Interviewer: How does a binder hold a site crowded with arginines and polar side chains, with little greasy surface to bury? That is the problem posed by the xRRM domain of the La-related protein 7 homolog from Schizosaccharomyces pombe.

The target sequence: DFTKNLLTRIKNLHPLTNKSTIHSLLSYVFSRQTQNIACEPMYIDYRKDETEAIIRWKTPLHAETCINAFRTQERKQNSHDDIRAHRKKGSSRPFLIAELITGEEEKNYWRMLKK

The starting 94-residue minibinder: SVIKELDGYRFRLEKVERDGDSLVDIYVRNLKTGEEKLAFQLEYDPDDEKSEEERRRRFAAIAEVIRKQLGDNNPIDPKELAELLLAMYRAVRQ

Designer: Every structure here is predicted, and every verdict on binding is computed from those structures, not measured. The binder's fourth strand makes backbone hydrogen bonds to target Thr34 and Gln73, and its Glu43 pairs with target Arg32 and Arg75. Its first helix rests against target Asn68, Arg71 and Thr72. Residues are the binder's unless I assign them to the target.

Interviewer: Does glutamate in place of Asp47, with threonine in place of Ser51, compromise binding?

Designer: Probably, the prediction says, so the starting design stays. The longer Glu47 reaches target Lys89, while Thr51 makes no lasting contact. Nearby, Lys50 loses its salt bridge to target Glu74, which may outweigh the gains.

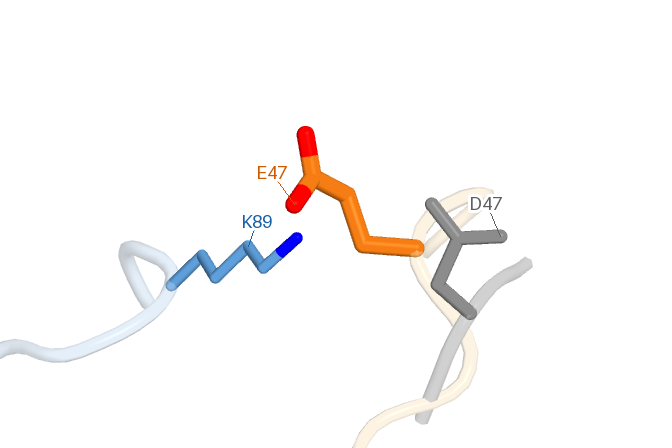
Glutamate in place of Asp47 near target Lys89, with the old side chain gray, the new one orange and the target's residues blue. Here and below, any dashes link polar atoms that lie close in one sampled model; the text follows the consensus of the predictions, so the two can differ.

Interviewer: Would lysine in place of Glu17, asparagine in place of Ser22, glutamate in place of Asp47 and arginine in place of Lys50 hurt the binder's grip?

Designer: No, they are predicted to improve it, and all four carry forward. Arg50 keeps the salt bridge to target Glu74 and also lies against target Arg87, while Asp21 gains a bridge to target Arg32. The other mutated residues make little or no contact, but no single mutation can take the credit.

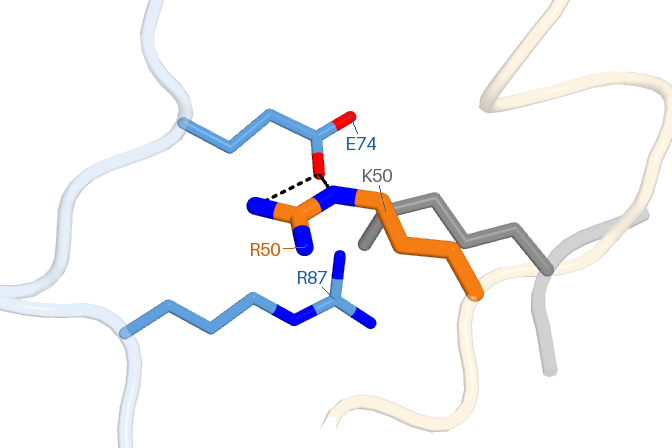
Arginine in place of Lys50, with target Glu74 and Arg87.

Interviewer: Is lysine in place of both Arg50 and Arg58 a neutral change?

Designer: Yes, it is modelled as neutral and is not kept. Lys58 gives up arginine's hydrogen bonds to target Thr72 and Gln73, but takes over the salt bridge to target Glu74 from position 50. The changes may cancel.

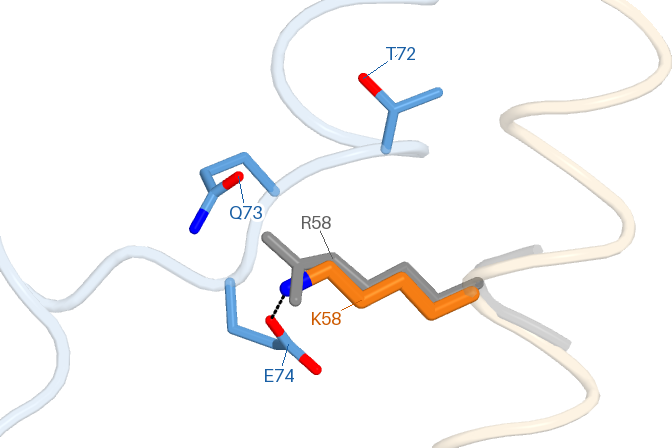
Lysine in place of Arg58, with target Thr72, Gln73 and Glu74.

Interviewer: With glutamine in place of Asp45 and asparagine in place of Gln69, would the complex be more or less stable?

Designer: About equally stable by prediction, so neither is adopted. Both positions only graze the target, before and after. Asp48 loses a salt bridge to target Arg87 as Glu47 gains one to target Lys89, plausibly an even trade.

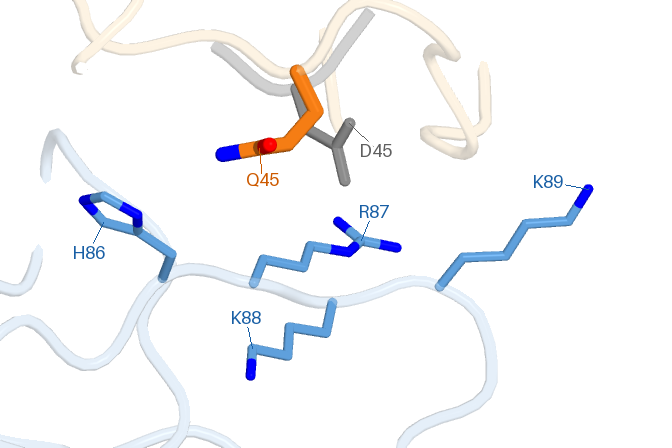
Glutamine in place of Asp45, with target His86, Arg87 and Lys89.

Interviewer: Is leucine in place of Ala39, with methionine in place of Arg50, harmful or helpful?

Designer: Neither, apparently: predicted binding is level, and the best design so far stands. Leu39 preserves the hydrogen bond to target Thr34, which uses the backbone. Uncharged Met50 gives up the salt bridge to target Glu74, suggesting that this pairing is dispensable.

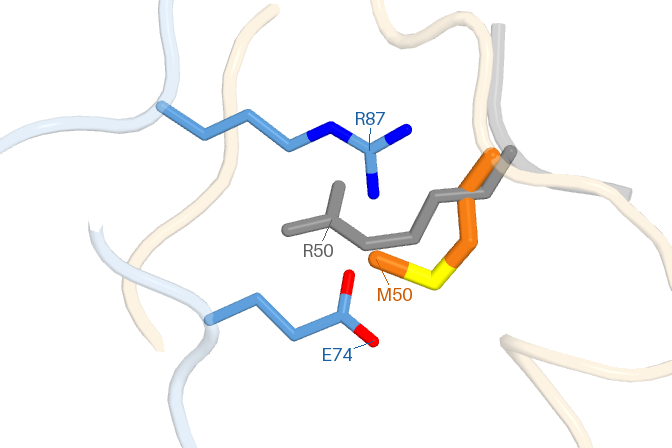
Methionine in place of Arg50, with target Glu74 and Arg87.

Interviewer: Does the variant with arginine in place of Asp19 and tyrosine in place of Ala61 show enhanced affinity?

Designer: No, predicted affinity is diminished. Tyr61 rests on target Arg71 as alanine does, but target Arg84 loses both its hydrogen bond with position 19 and its salt bridge with Asp21. A positive charge may be unwelcome near that arginine, though the tyrosine could also contribute.

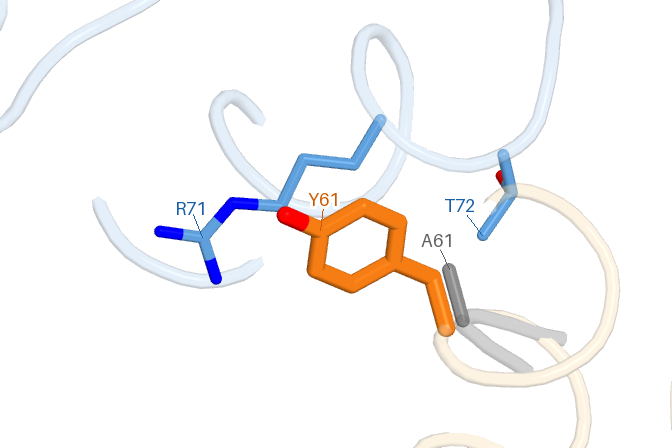
Tyrosine in place of Ala61, with target Arg71 and Thr72.

Interviewer: Do histidine in place of Gln41 and glutamate in place of Arg50 compromise binding relative to the best design so far?

Designer: Yes, modelled binding suffers. His41 leans on target Thr34 but lacks the backbone hydrogen bond to target Gln73. Glu50 sets a negative charge beside target Glu74, turning attraction into likely repulsion. Either could be responsible.

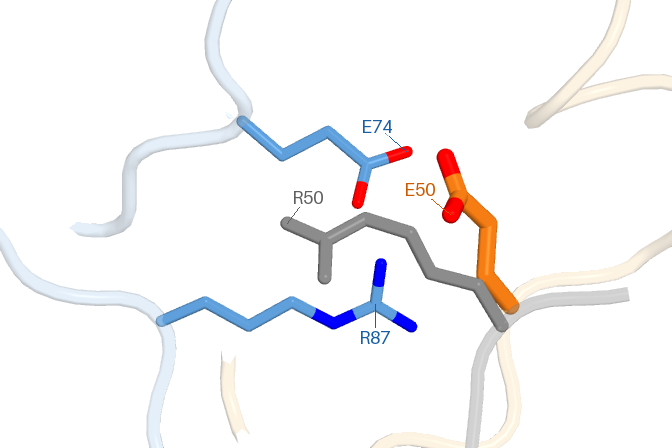
Glutamate in place of Arg50, with target Glu74 and Arg87.

Interviewer: Would tyrosine in place of Gln41 and asparagine in place of Leu42 hurt the grip?

Designer: Yes, they are expected to weaken it greatly. The local contacts don't explain that: Tyr41 adds contacts with target Arg32 and Thr34, and Asn42 hydrogen-bonds to target Gln73. Farther off, Asp21 loses its bonds to target Tyr28 and His86. Perhaps removing a hydrophobic leucine unsettles the sheet.

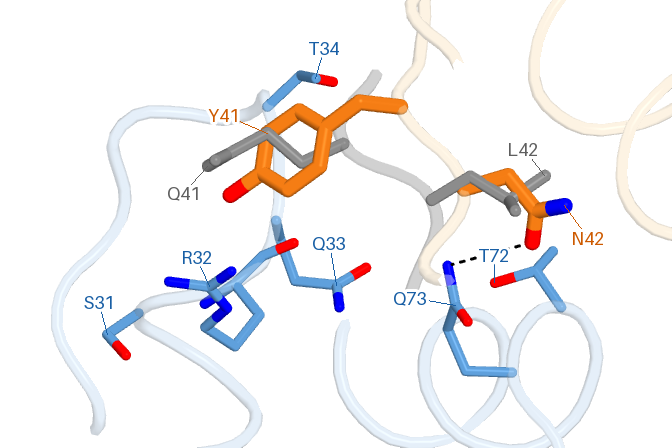
Tyrosine in place of Gln41 and asparagine in place of Leu42, with target Arg32, Thr34 and Gln73.

Interviewer: Take threonine in place of Ala39, histidine in place of Leu42, isoleucine in place of Val65 and glycine in place of Gln69. Is that neutral?

Designer: No, it is predicted to be severely detrimental. The binder cannot be placed reliably on the target, so the fate of contacts such as Val65's with target Asn68 is unclear. Glycine tends to destabilize helices, but that is only one possible cause.

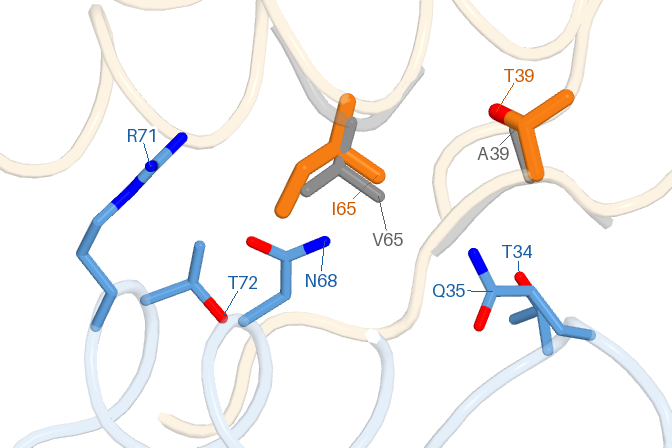
Isoleucine in place of Val65 and threonine in place of Ala39, with target Thr34 and Asn68.

Interviewer: Would the complex be more or less stable with lysine in place of Arg29, glutamine in place of Arg58, and phenylalanine in place of both Leu42 and Tyr89?

Designer: Less stable, as computed. Gln58 holds the backbone of target Thr72 but drops the bond to target Gln73. Phe42 only brushes the target, and positions 29 and 89 make no stable contact, so the cost may partly lie within the binder.

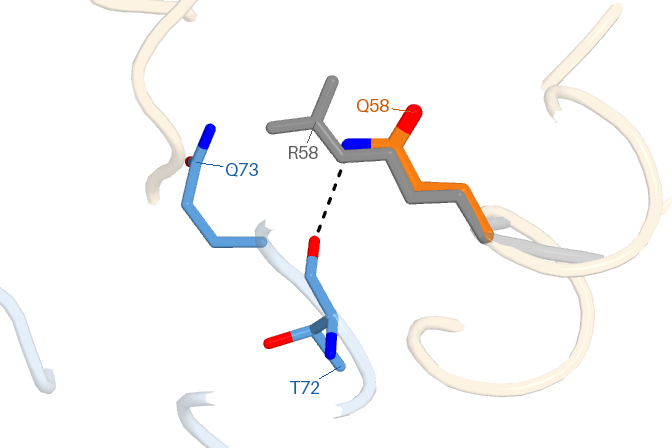
Glutamine in place of Arg58, with target Thr72 and Gln73.

Interviewer: Are phenylalanine in place of Ala39 and lysine in place of Pro75 harmful or helpful?

Designer: Harmful, the prediction suggests. Target Thr34 loses its backbone hydrogen bond from position 39 and its packing against Leu38, so the bulky ring may shift the strand. Position 75 doesn't engage the target, although losing proline could loosen its loop.

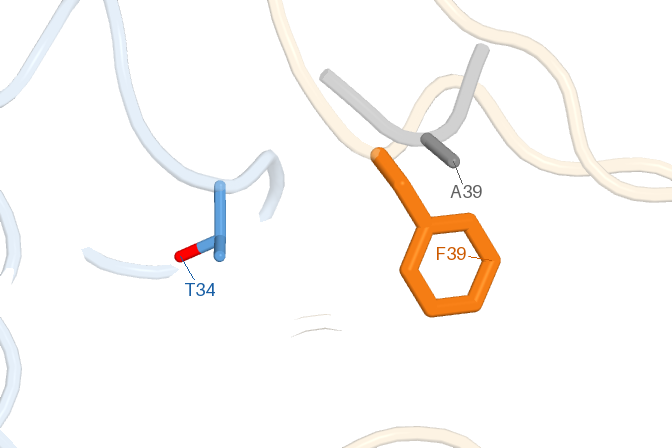
Phenylalanine in place of Ala39, with target Thr34.

Interviewer: Does histidine in place of Phe40, with glutamine in place of Arg58, enhance affinity?

Designer: Yes, predicted affinity is enhanced, and both join the best design so far. His40 sits against target Thr72 as phenylalanine does. Gln58 keeps the bond to that residue's backbone and loses the one to target Gln73, so contacts don't explain the gain. Shedding positive charge might suit this basic site, but Gln58 also appears in an earlier losing variant, so the credit belongs to the pair.

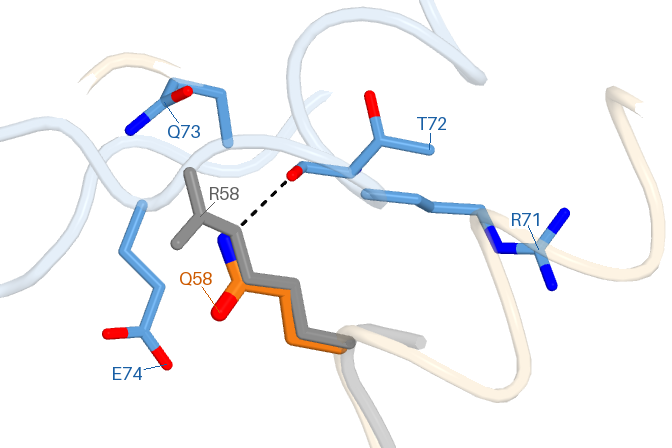
Glutamine in place of Arg58, with target Arg71, Thr72, Gln73 and Glu74.

Interviewer: Do phenylalanine in place of Tyr27 and methionine in place of Arg50 compromise binding?

Designer: No, they bring a slight predicted improvement, and both are kept. Position 27 has no regular partner on the target. Met50 lies against target Glu74 without the salt bridge, but also without a positive charge beside target Arg87. That trade may help, though methionine's earlier pairing with Leu39 is only neutral.

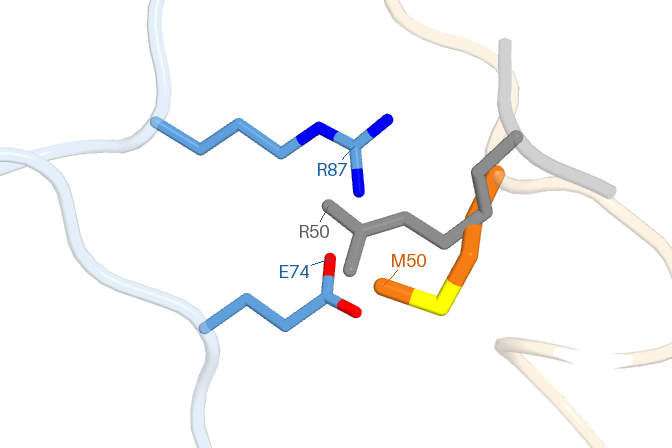
Methionine in place of Arg50, with target Glu74 and Arg87.

Interviewer: Would glutamate in place of Asp19, methionine in place of Ala39, threonine in place of Gln41 and phenylalanine in place of Leu42 hurt the grip?

Designer: Yes, modelled binding weakens slightly. Glu19 gains a salt bridge to target Arg32 while Glu43 loses its own, so the acids may be competing. Met39 lacks the backbone bond to target Thr34, and positions 41 and 42 remain marginal contacts.

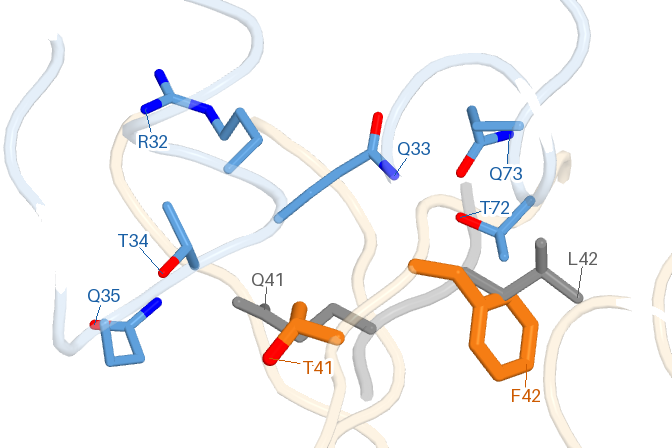
Threonine in place of Gln41 and phenylalanine in place of Leu42, with target Arg32, Thr34 and Gln73.

Interviewer: Is it neutral to put tyrosine in place of Asp21, tryptophan in place of Leu23, isoleucine in place of His40 and asparagine in place of Leu42?

Designer: No, the computed effect is detrimental. Asp21 bridges target Arg32 and Arg84, whereas Tyr21 can hydrogen-bond to the latter but offers no charge. Trp23 settles on target Arg32, which loses its bridge to Glu43, and Ile40 scarcely reaches target Thr72. Aromatic bulk seems a poor substitute for charge pairing here.

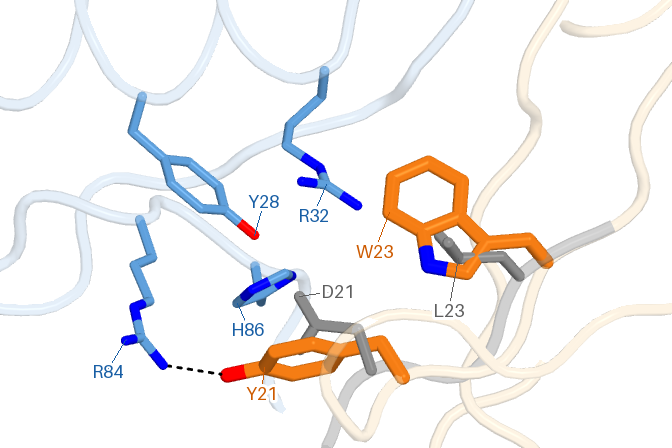
Tyrosine in place of Asp21 and tryptophan in place of Leu23, with target Tyr28, Arg32, Arg84 and His86.

Interviewer: With valine in place of Leu42 and glutamate in place of Asp77, is the complex more or less stable?

Designer: About equally stable in the model, so neither carries forward. Position 42 still only skims the target, and position 77 stays out of the interface. Both mutations conserve side-chain character, which may be why they are tolerated.

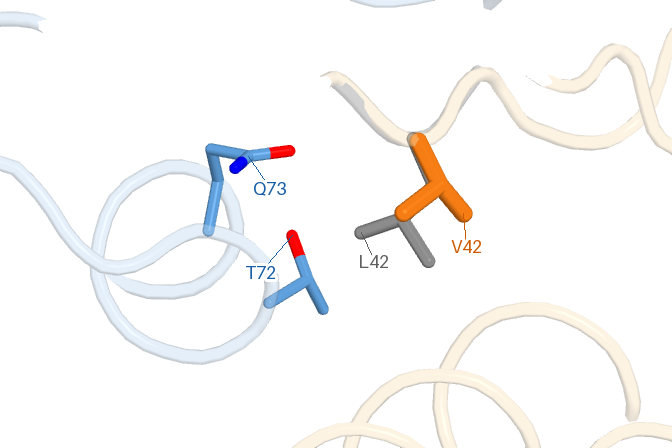
Valine in place of Leu42, with target Thr72 and Gln73.

Interviewer: What about lysine in place of Arg29, glutamate in place of Asp48, and arginine in place of both Ala39 and Met50: harmful or helpful?

Designer: Harmful, by prediction. Arg50 restores the bridge to target Glu74 but brings like charge near target Arg87, just as Glu48 loses aspartate's bridge to that arginine. Arg39 keeps its backbone bond, and Lys29 is uninvolved. The added positive charge may be costly.

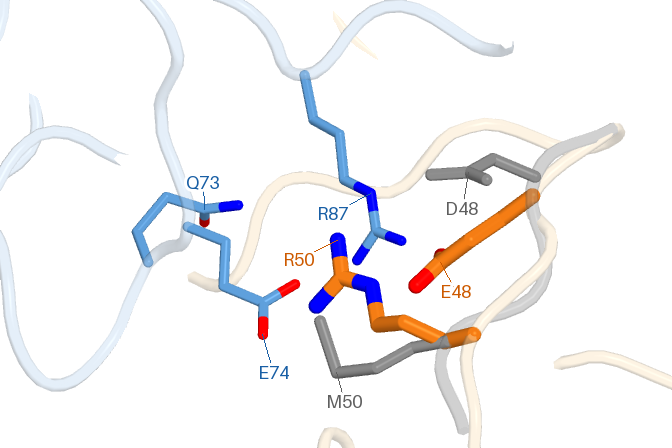
Arginine in place of Met50 and glutamate in place of Asp48, with target Glu74 and Arg87.

Interviewer: Is affinity enhanced by tyrosine in place of both Phe27 and Ala39, phenylalanine in place of Leu42 and isoleucine in place of Glu43?

Designer: No, it is expected to fall. Ile43 retains the backbone bond to target Gln73, but cannot reproduce glutamate's salt bridges to target Arg32 and Arg75 or its hydrogen bonds to target Tyr28 and His86. Contacts at the other three positions hardly change, making that loss the likeliest cause, though it isn't isolated.

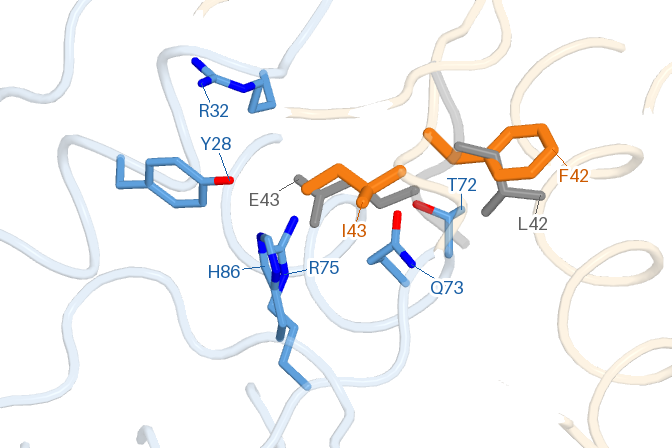
Isoleucine in place of Glu43 and phenylalanine in place of Leu42, with target Tyr28, Arg32, Arg75 and His86.

Interviewer: Do lysine in place of Arg18 and leucine in place of Ala39 compromise binding?

Designer: Yes, predicted binding is weaker. Arg18 only grazes target Arg32, whereas Lys18 brings its charge close, probably unfavorably. Leu39 keeps the bond to target Thr34, but Gln58 loses its hold on the backbone of target Thr72.

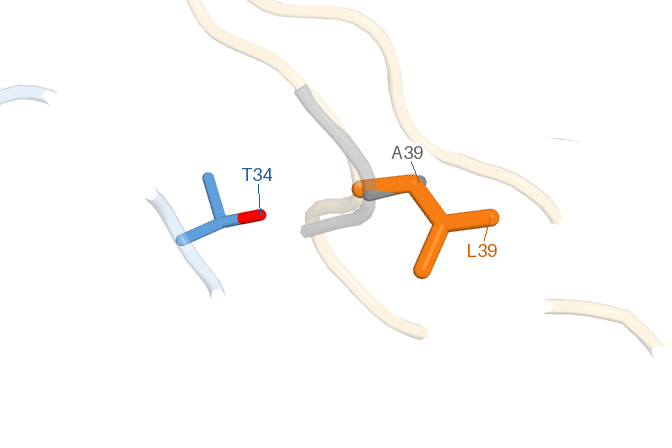
Leucine in place of Ala39, with target Thr34.

Interviewer: Which design comes out best overall?

Designer: The one carrying Lys17, Asn22, Phe27, His40, Glu47, Met50 and Gln58. It is predicted to bind far better than the start, with a confidently modelled interface.

Its sequence: SVIKELDGYRFRLEKVKRDGDNLVDIFVRNLKTGEEKLAHQLEYDPEDEMSEEERRRQFAAIAEVIRKQLGDNNPIDPKELAELLLAMYRAVRQ

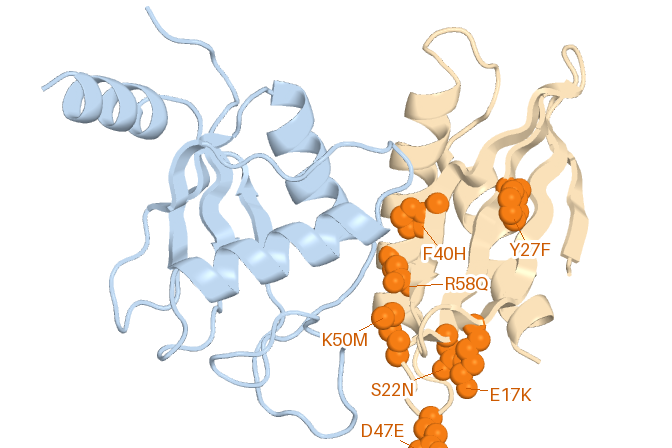
The whole final complex, with the target pale blue, the binder pale orange and side chains that differ from the start as orange spheres.

Interviewer: So what does this target want from a binder?

Designer: The predictions favor acids facing its arginines: Asp21 and Glu43 at the cluster of target Arg32, Arg75 and Arg84, and Asp48 at target Arg87. Leu38 and a small Ala39 supply backbone bonds to target Thr34. Along the helix, nonpolar Ala61, Ile62 and Val65 cover target Arg71, Thr72 and Asn68, while binder Glu64 pairs with target Arg71 and binder Lys68 with target Glu64. They also favor His40 together with Gln58 around target Thr72 and, more tentatively, uncharged Met50 by target Glu74.

The things to avoid are inferred from combined mutations: replacing the acids at 21 or 43 with bulky neutral residues, adding positive charge near the target's arginines, and putting an acid at 50. No variant that replaces Ala39 or Gln41 improves predicted binding, and position 42 fares best with an aliphatic side chain such as leucine or valine.